# Side-chain substitutions in a nanobody against an XRE family transcriptional regulator

The site on this XRE family transcriptional regulator posed a problem of mixed chemistry. Nonpolar side chains lay among charged and polar groups, across helices and loops, so a binder had to cover the former without depriving the latter of partners. The binder was a 119-residue nanobody, and in each trial a script mutated the best design so far. Every structure and binding effect described here was predicted by computation rather than measured.

Target sequence: MKSNEFLGRLKSMGKNVDWLESQMNESGEQVSRSAIYKKLRGESEFTAQQIKVISKVMNFTNDEMLDIFFEELVS

Starting nanobody: QVQLQESGGGLVQAGGSLRLSCAASGYISSIFIMGWYRQAPGKEREFVAAILDGVLTAYADSVKGRFTISRDNAKNTVYLQMNSLKPEDTAVYYCAAITYEGSGWTTYWGQGTQVTVSS

Here is the predicted structure of the unmutated complex.
Amino acid sequence: MKSNEFLGRLKSMGKNVDWLESQMNESGEQVSRSAIYKKLRGESEFTAQQIKVISKVMNFTNDEMLDIFFEELVS
Amino acid sequence: QVQLQESGGGLVQAGGSLRLSCAASGYISSIFIMGWYRQAPGKEREFVAAILDGVLTAYADSVKGRFTISRDNAKNTVYLQMNSLKPEDTAVYYCAAITYEGSGWTTYWGQGTQVTVSS
Repeated sequence: MKSNEFLGRLKSMGKNVDWLESQMNESGEQVSRSAIYKKLRGESEFTAQQIKVISKVMNFTNDEMLDIFFEELVS
Repeated sequence: QVQLQESGGGLVQAGGSLRLSCAASGYISSIFIMGWYRQAPGKEREFVAAILDGVLTAYADSVKGRFTISRDNAKNTVYLQMNSLKPEDTAVYYCAAITYEGSGWTTYWGQGTQVTVSS
């Protein structure tokens, strides 16, 4: 995934990973701060449901979702 | 396991149209993304279009406005409507299904269907 672009989008919203953790927990997609950073480092993968929740709360377009999470599929 | 079968390829003149089909079978409930890729001789496989979660669409810049991906909800089949075809669209077109299995993503590929656009 494009982790720098992801973090840049959080920063542009005035938000951080702690905010994202809270949004994920509120949606029922429990994921810890450390688990989020593991996924940003490429050590594990977000699930399909986690990607859908993230895209909703961060207002990603379909193109942005594919580009950020599935960069190998759209580049 | 997911099996993919493409159809609809062929020879068409520039400016013409073709419609590709890809039928998925097997463990289709695990599919998150279905899409189309193409490979011209001597080139790397490139992205064409995808449909996510059965409804959300994305396209390569080179095909936007000319190609449309869609899904038949009843048949677990995706289509690629290709309009205003150009010689540079000539390639083998592959259907792909991207599934979430265990802790990661797995990609399944079809056998490919040849599309040839003559000038």

Residues were numbered sequentially along each chain, without an antibody numbering scheme. In the starting model, all three binding loops met the target. CDR1 lay against target Ala48, Lys52 and Phe70, CDR2 against Lys52, Asn62, Met65 and Leu66, and CDR3 against the stretch from Glu45 to Ile51, as well as Phe70 and Leu73. The framework reached target Asp63, Leu73 and Val74.

## Trial 1: F32W+L52I

The F32W+L52I variant was predicted to engage the target more strongly than the starting design did. In CDR1, Trp32 kept the contacts of Phe32 with target Ala48, Lys52 and Phe70 and added Ile51 and Met65. In CDR2, Ile52 retained the packing of leucine against target Met65 and Leu66 and also reached Asn62. Elsewhere, binder Ile33, Ile98 and Trp105 picked up target Leu66, Phe70 and Thr47, respectively. Both mutations were carried forward, although this trial could not divide the credit.

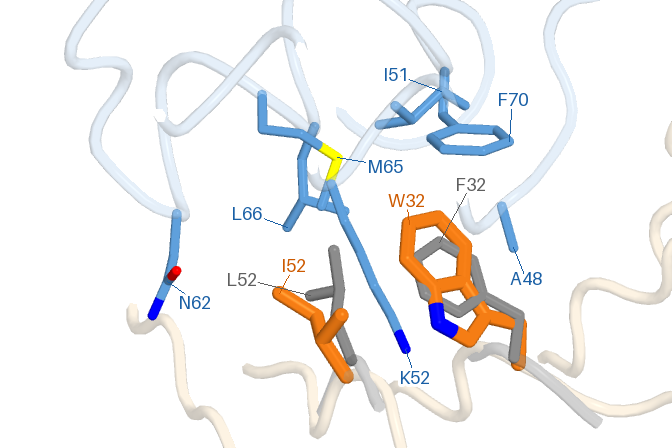
F32W+L52I, with old side chains in gray, new ones in orange, and target residues including Ala48, Met65, Leu66 and Phe70 in blue. Here and below, any dashes link polar atoms that lie close in one sampled model; the text goes by what most predictions agree on, which may be fewer bonds.

## Trial 2: I98V

If I98V was made, the nanobody was expected to bind better than the best design so far. Valine, one carbon smaller, rested on target Phe70 and Leu73 just as isoleucine had at this CDR3 position, while binder Ile33 lost contact with target Leu66. The contacts did not explain the gain, though the shorter side chain may have fitted with less strain. Val98 was kept.

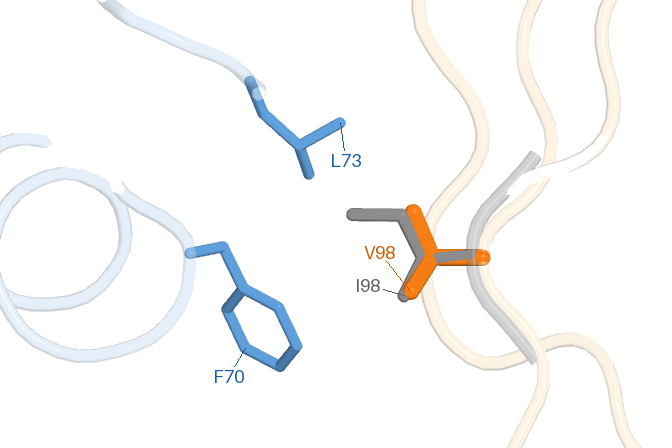
I98V beside target Phe70 and Leu73.

## Trial 3: W105Y

In models of the complex, the W105Y variant bound far less favorably than the best design so far. Trp105 in CDR3 had packed against target Glu45, Thr47, Ala48, Ile51 and Phe70 and hydrogen-bonded to the backbone of Phe46. The variant could not be placed reliably on the target. Tyrosine probably could not reproduce the broad surface and hydrogen-bond geometry of the indole ring, and Trp105 stayed.

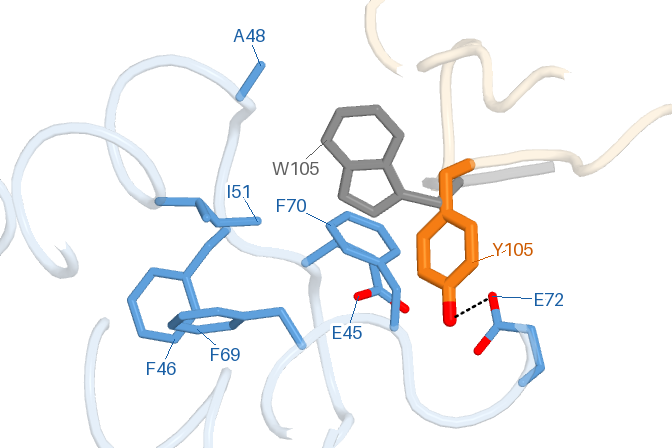
W105Y among target residues including Glu45, Phe46, Ile51 and Phe70.

## Trial 4: W32D+T107H

Once W32D+T107H was introduced, the nanobody became a much weaker predicted binder. Asp32 only grazed target Ala48, giving up the packing of tryptophan against Ile51, Lys52, Met65 and Phe70. In CDR3, His107 settled against target Leu73, which threonine had merely brushed. A small, charged residue on a largely nonpolar patch was the likelier cause, but neither mutation was tested alone. Both were discarded.

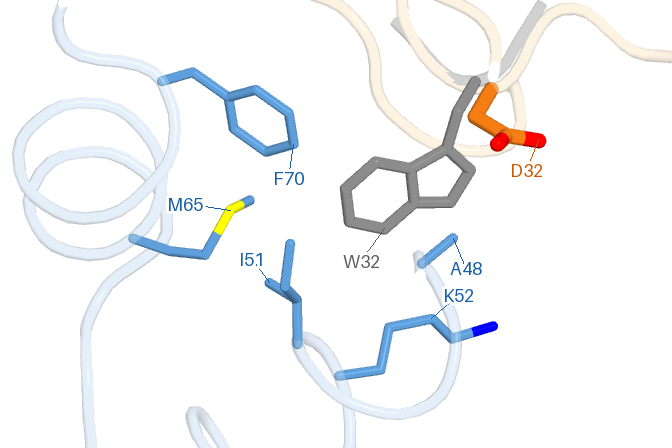
W32D with target Ala48, Ile51, Lys52, Met65 and Phe70.

## Trial 5: L56P+Y59R

The predictions suggested that L56P+Y59R rendered the nanobody less potent at binding than the best design so far. In CDR2, Leu56 and Tyr59 had lightly touched target Asn62 and Asp63, respectively, and neither replacement held a lasting contact. Binder Thr57 exchanged its backbone hydrogen bond to target Asn62 for simple packing, binder Lys64 lost its salt bridge to target Asp63, and binder Val98 left target Phe70. Either the rigid proline or the added charge may have shifted the loop. The pair was dropped.

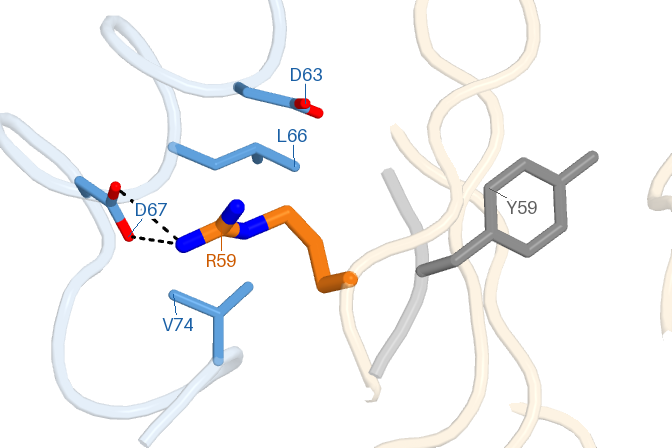
Y59R near target Asp63, Leu66, Asp67 and Val74, with the old binder laid onto the new pose.

## Trial 6: W32F

With the best design so far as the baseline, W32F raised predicted affinity. The restored Phe32 gave up target Ile51 but held Ala48, Lys52, Met65 and Phe70, and binder Asp53 gained packing against target Lys52. A single ring apparently suited this patch better, which suggested that L52I had supplied the gain in trial 1. Phe32 was carried forward with Ile52 and Val98.

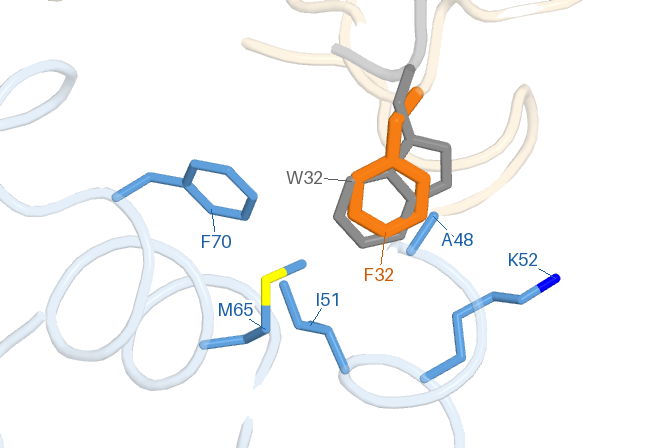
W32F with target Ala48, Ile51, Lys52, Met65 and Phe70.

## Trial 7: Y100W

The Y100W variant was computed to engage the target more strongly than the best design so far did. Tyr100 in CDR3 had packed only against target Thr47, whereas tryptophan also covered Glu45 and Phe46. The larger ring system plausibly buried more of this target loop, whose backbone and side-chain carbons offered packing surface despite its polar groups. Trp100 was retained.

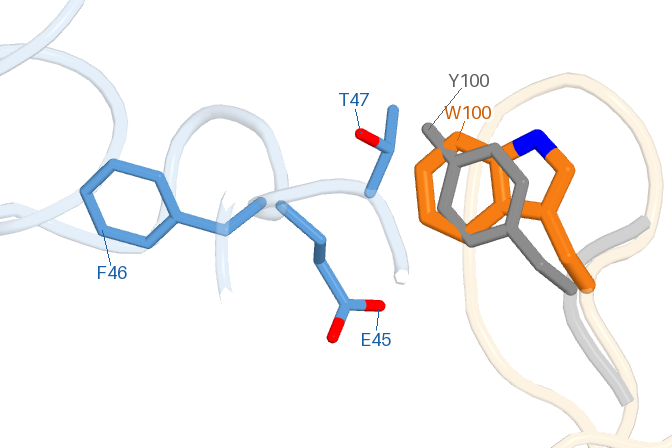
Y100W against target Glu45, Phe46 and Thr47.

## Trial 8: W100L+G104T

With W100L+G104T, the nanobody was expected to bind worse than the best design so far. Leu100 kept target Thr47 but lost Glu45 and Phe46, while Thr104, also in CDR3, skimmed target Glu45 as glycine had. The result was consistent with a need for a broad ring at position 100, though losing the flexibility of glycine could also have mattered. Neither mutation was kept.

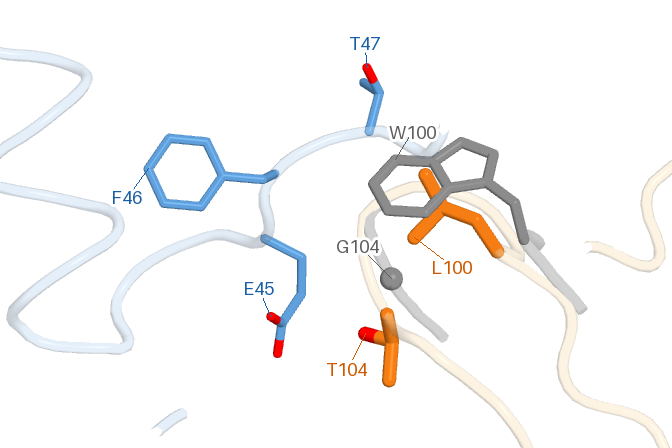
W100L+G104T near target Glu45, Phe46 and Thr47.

## Trial 9: A58Q+W105L

When modelled with the target, the A58Q+W105L variant bound far less favorably than the best design so far. Ala58 in CDR2 had sat at the fringe of target Asn62, Asp63 and Leu66, and binder Trp105 had by then added a backbone hydrogen bond to target Glu45. No dependable arrangement emerged for the variant, which was discarded. Loss of the indole was a plausible cause, as in trial 3, but glutamine may have contributed.

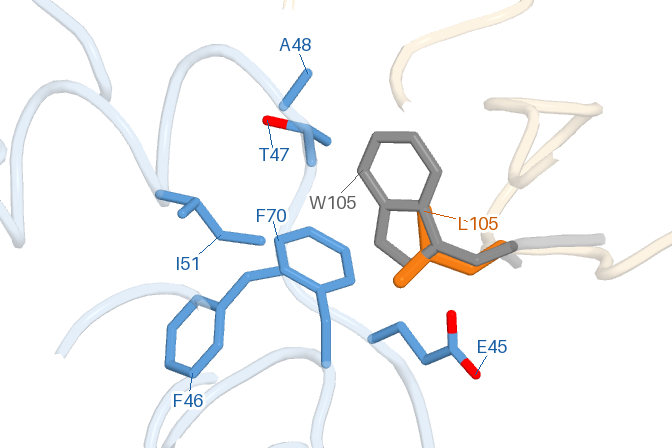
W105L among target residues including Glu45, Phe46, Ile51 and Phe70.

## Trial 10: A58F

Once A58F was introduced, predicted binding became much weaker. Phenylalanine packed against target Asp63, Leu66 and Val74, where alanine had made only glancing contacts. However, the hydrogen bond from binder Thr57 to target Asn62 and the salt bridge from binder Lys64 to target Asp63 both disappeared. The ring seemed to wedge these polar partners apart at a cost that its packing did not repay, and Ala58 stayed.

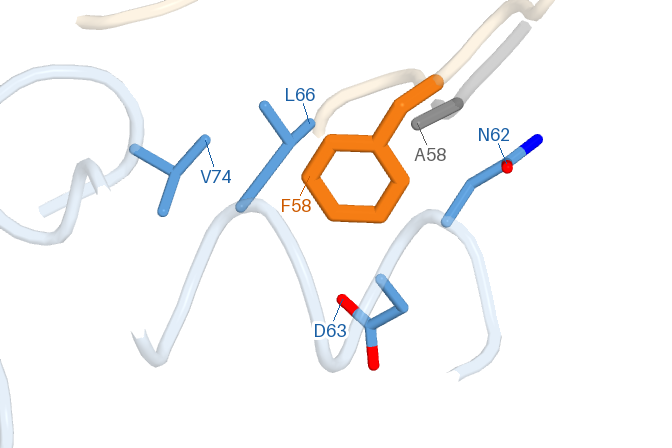
A58F with target Asn62, Asp63, Leu66 and Val74.

## Trial 11: I52F

I52F appeared, in the predictions, to render the nanobody far less potent at binding than the best design so far. Phe52 kept the contacts of isoleucine with target Met65 and Leu66 and added Asn62, so the contacts alone did not account for the loss. A rigid ring may have fitted this helical surface less well than a compact aliphatic group. Ile52 was retained.

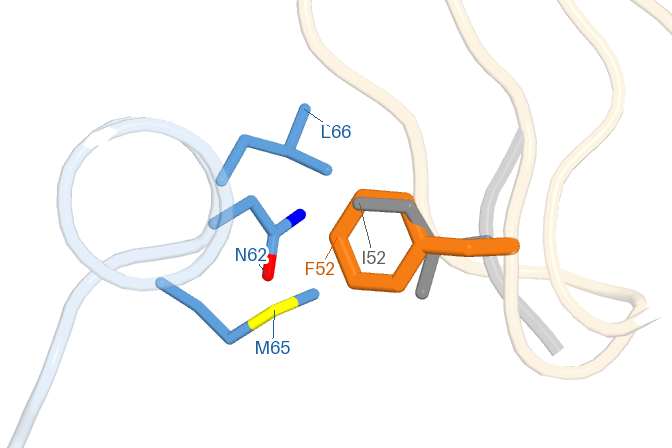
I52F against target Asn62, Met65 and Leu66.

## Trial 12: F32I+W100Y

Relative to the best design so far, F32I+W100Y sharply lowered computed affinity. Ile32 held only target Ala48, losing Lys52, Met65 and Phe70. Tyr100 lost target Glu45 and Phe46 and kept Thr47, which binder Trp105 no longer covered. Trial 7 had already shown tyrosine to be less favorable at position 100, and the shorter reach of Ile32 probably added to the cost. Both mutations were dropped.

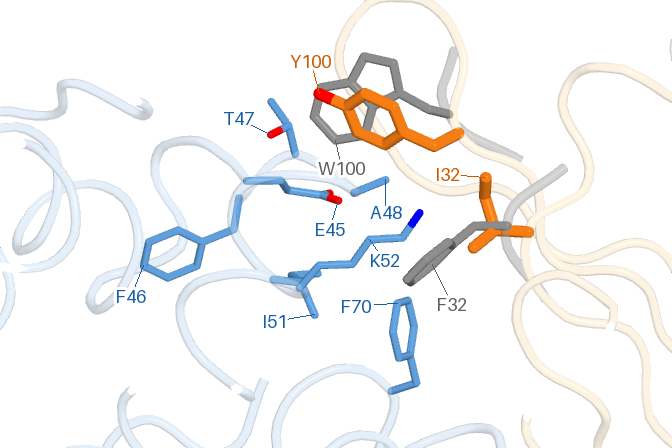
F32I+W100Y among target residues including Glu45, Thr47, Ala48, Lys52 and Phe70.

## Trial 13: A58G+W105I

The A58G+W105I variant was predicted to engage the target far less strongly than the best design so far did. Its position on the target was too uncertain to assign contacts. Isoleucine lacked the indole that had spanned target Glu45 to Ile51 and Phe70, and glycine removed the methyl group near target Leu66. The other replacements of binder Trp105 pointed to that loss as the likelier cause, without isolating it. The variant was set aside.

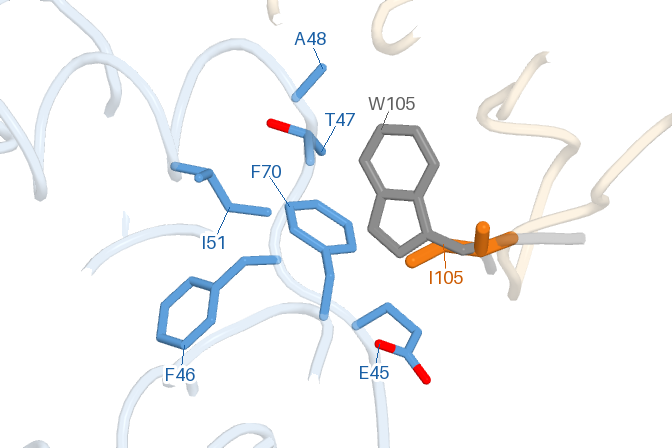
W105I with target Glu45, Phe46, Thr47, Ala48, Ile51 and Phe70.

## Trial 14: I33V+W105R

If I33V+W105R was made, binding was expected to be far worse than in the best design so far. Arg105 still packed against target Glu45 and Phe70, and formed a salt bridge with Glu72 and a hydrogen bond to the Phe69 backbone, but lost Phe46, Thr47, Ala48 and Ile51. Binder Trp100 left target Glu45 and Phe46 for Ala48, Ile51 and Phe70, apparently filling the vacancy. In CDR1, Val33 added target Leu66 and Leu73 to the Phe70 contact of isoleucine. These new interactions seemingly could not replace the original pair of tryptophans, and neither mutation was kept.

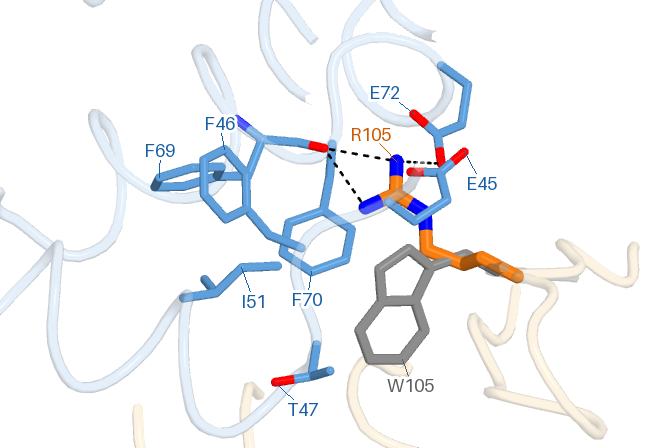
W105R among target residues including Glu45, Phe69, Phe70 and Glu72.

## Trial 15: F32Y+G104A

In the modelled complex, the F32Y+G104A variant bound less favorably than the best design so far. Tyr32 kept target Ala48, Lys52 and Phe70 but lost Met65, and binder Asp53 stopped packing against target Lys52. Ala104, like glycine, scarcely met target Glu45, while binder Ile52 and Ala58 gained target Asn62. A hydroxyl in nonpolar surroundings or a stiffer CDR3 could have been responsible, and the pair was discarded.

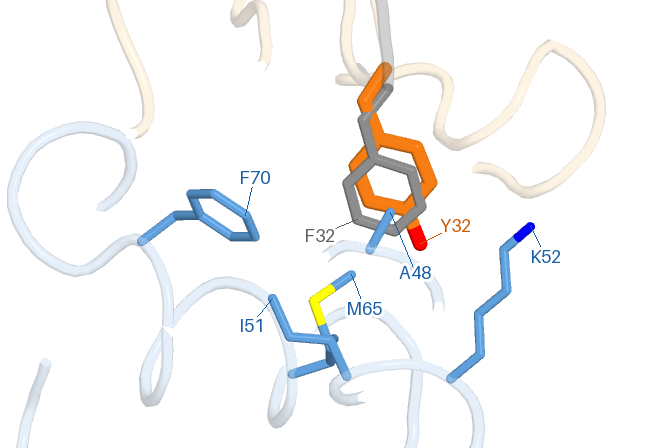
F32Y with target Ala48, Ile51, Lys52, Met65 and Phe70.

## Trial 16: L56R

Once L56R was introduced, the nanobody became a much weaker binder in the predictions. Leu56 had packed against target Asn62 in the best design so far, whereas the variant yielded no trustworthy bound structure. A long, charged side chain may have been hard to accommodate there, and Leu56 stayed.

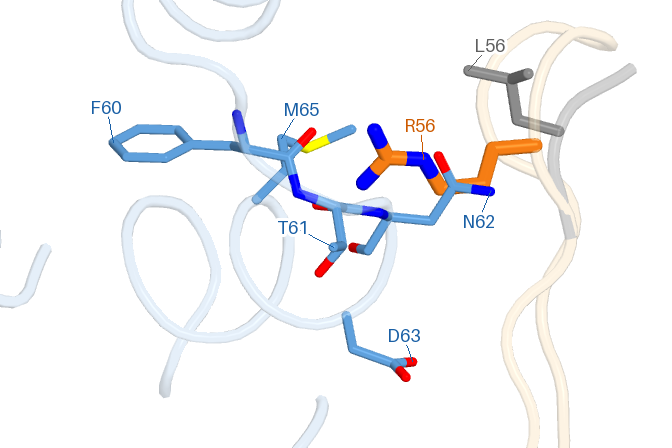
L56R near target Phe60, Thr61, Asn62, Asp63 and Met65, with the variant laid onto the earlier design's pose.

## Trial 17: L56V

With the best design so far as the baseline, L56V greatly lowered predicted affinity. Valine packed against target Asn62 as leucine had, and only the packing of binder Asp53 against target Lys52 was lost, which hardly explained so large an effect. Taken with the proline and arginine variants, this suggested that CDR2 depended on the particular shape of leucine. The mutation was not kept.

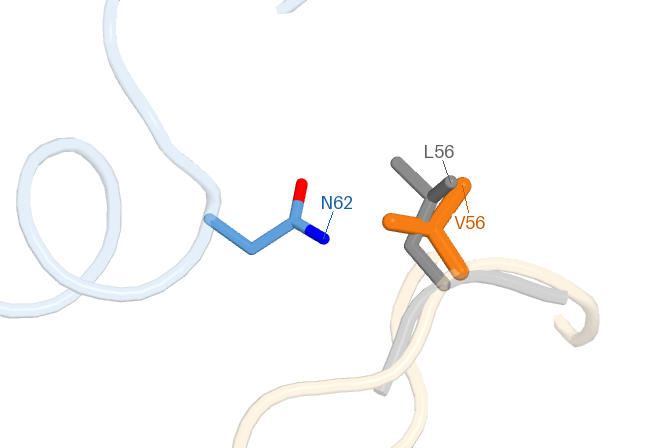
L56V beside target Asn62.

## The final design and what the predictions favored

The best design overall came from trial 7 and carried L52I+I98V+Y100W. It was predicted to bind far better than the starting nanobody, and its interface was modelled with confidence.

Final nanobody: QVQLQESGGGLVQAGGSLRLSCAASGYISSIFIMGWYRQAPGKEREFVAAIIDGVLTAYADSVKGRFTISRDNAKNTVYLQMNSLKPEDTAVYYCAAVTWEGSGWTTYWGQGTQVTVSS

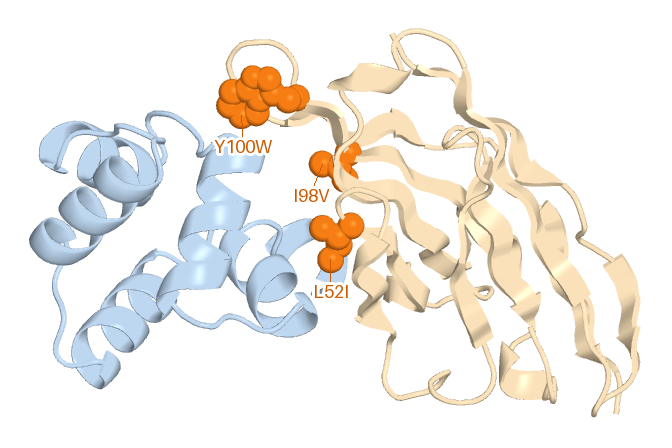
The whole final complex, with the target in pale blue, the binder in pale orange and the side chains changed by L52I+I98V+Y100W as orange spheres.

The predictions favored an aromatic core on the binder. Trp105 covered target Ala48, Ile51 and Phe70 while hydrogen-bonding to Glu45 and Phe46, binder Trp100 lay along target Glu45 to Thr47, and binder Phe32 spanned target Ala48, Lys52, Met65 and Phe70. Around this core, aliphatic binder residues were preferred: Ile52 on target Met65 and Leu66, Val98 on target Phe70 and Leu73, Leu56 on target Asn62, and a small Ala58.

Several supporting binder residues were never varied. Asp53 and Lys64 formed salt bridges with target Lys52 and Asp63, Thr57 hydrogen-bonded to target Asn62, and framework Tyr37 and Phe47 held target Leu73 and Val74.

The predictions disfavored every variant that replaced binder Trp105 or Leu56, those with a polar or nonaromatic residue at position 32, and phenylalanine at position 52 or 58. They favored side chains that fitted the nonpolar surface while leaving the surrounding polar pairs intact, even over larger ones that touched more of the target.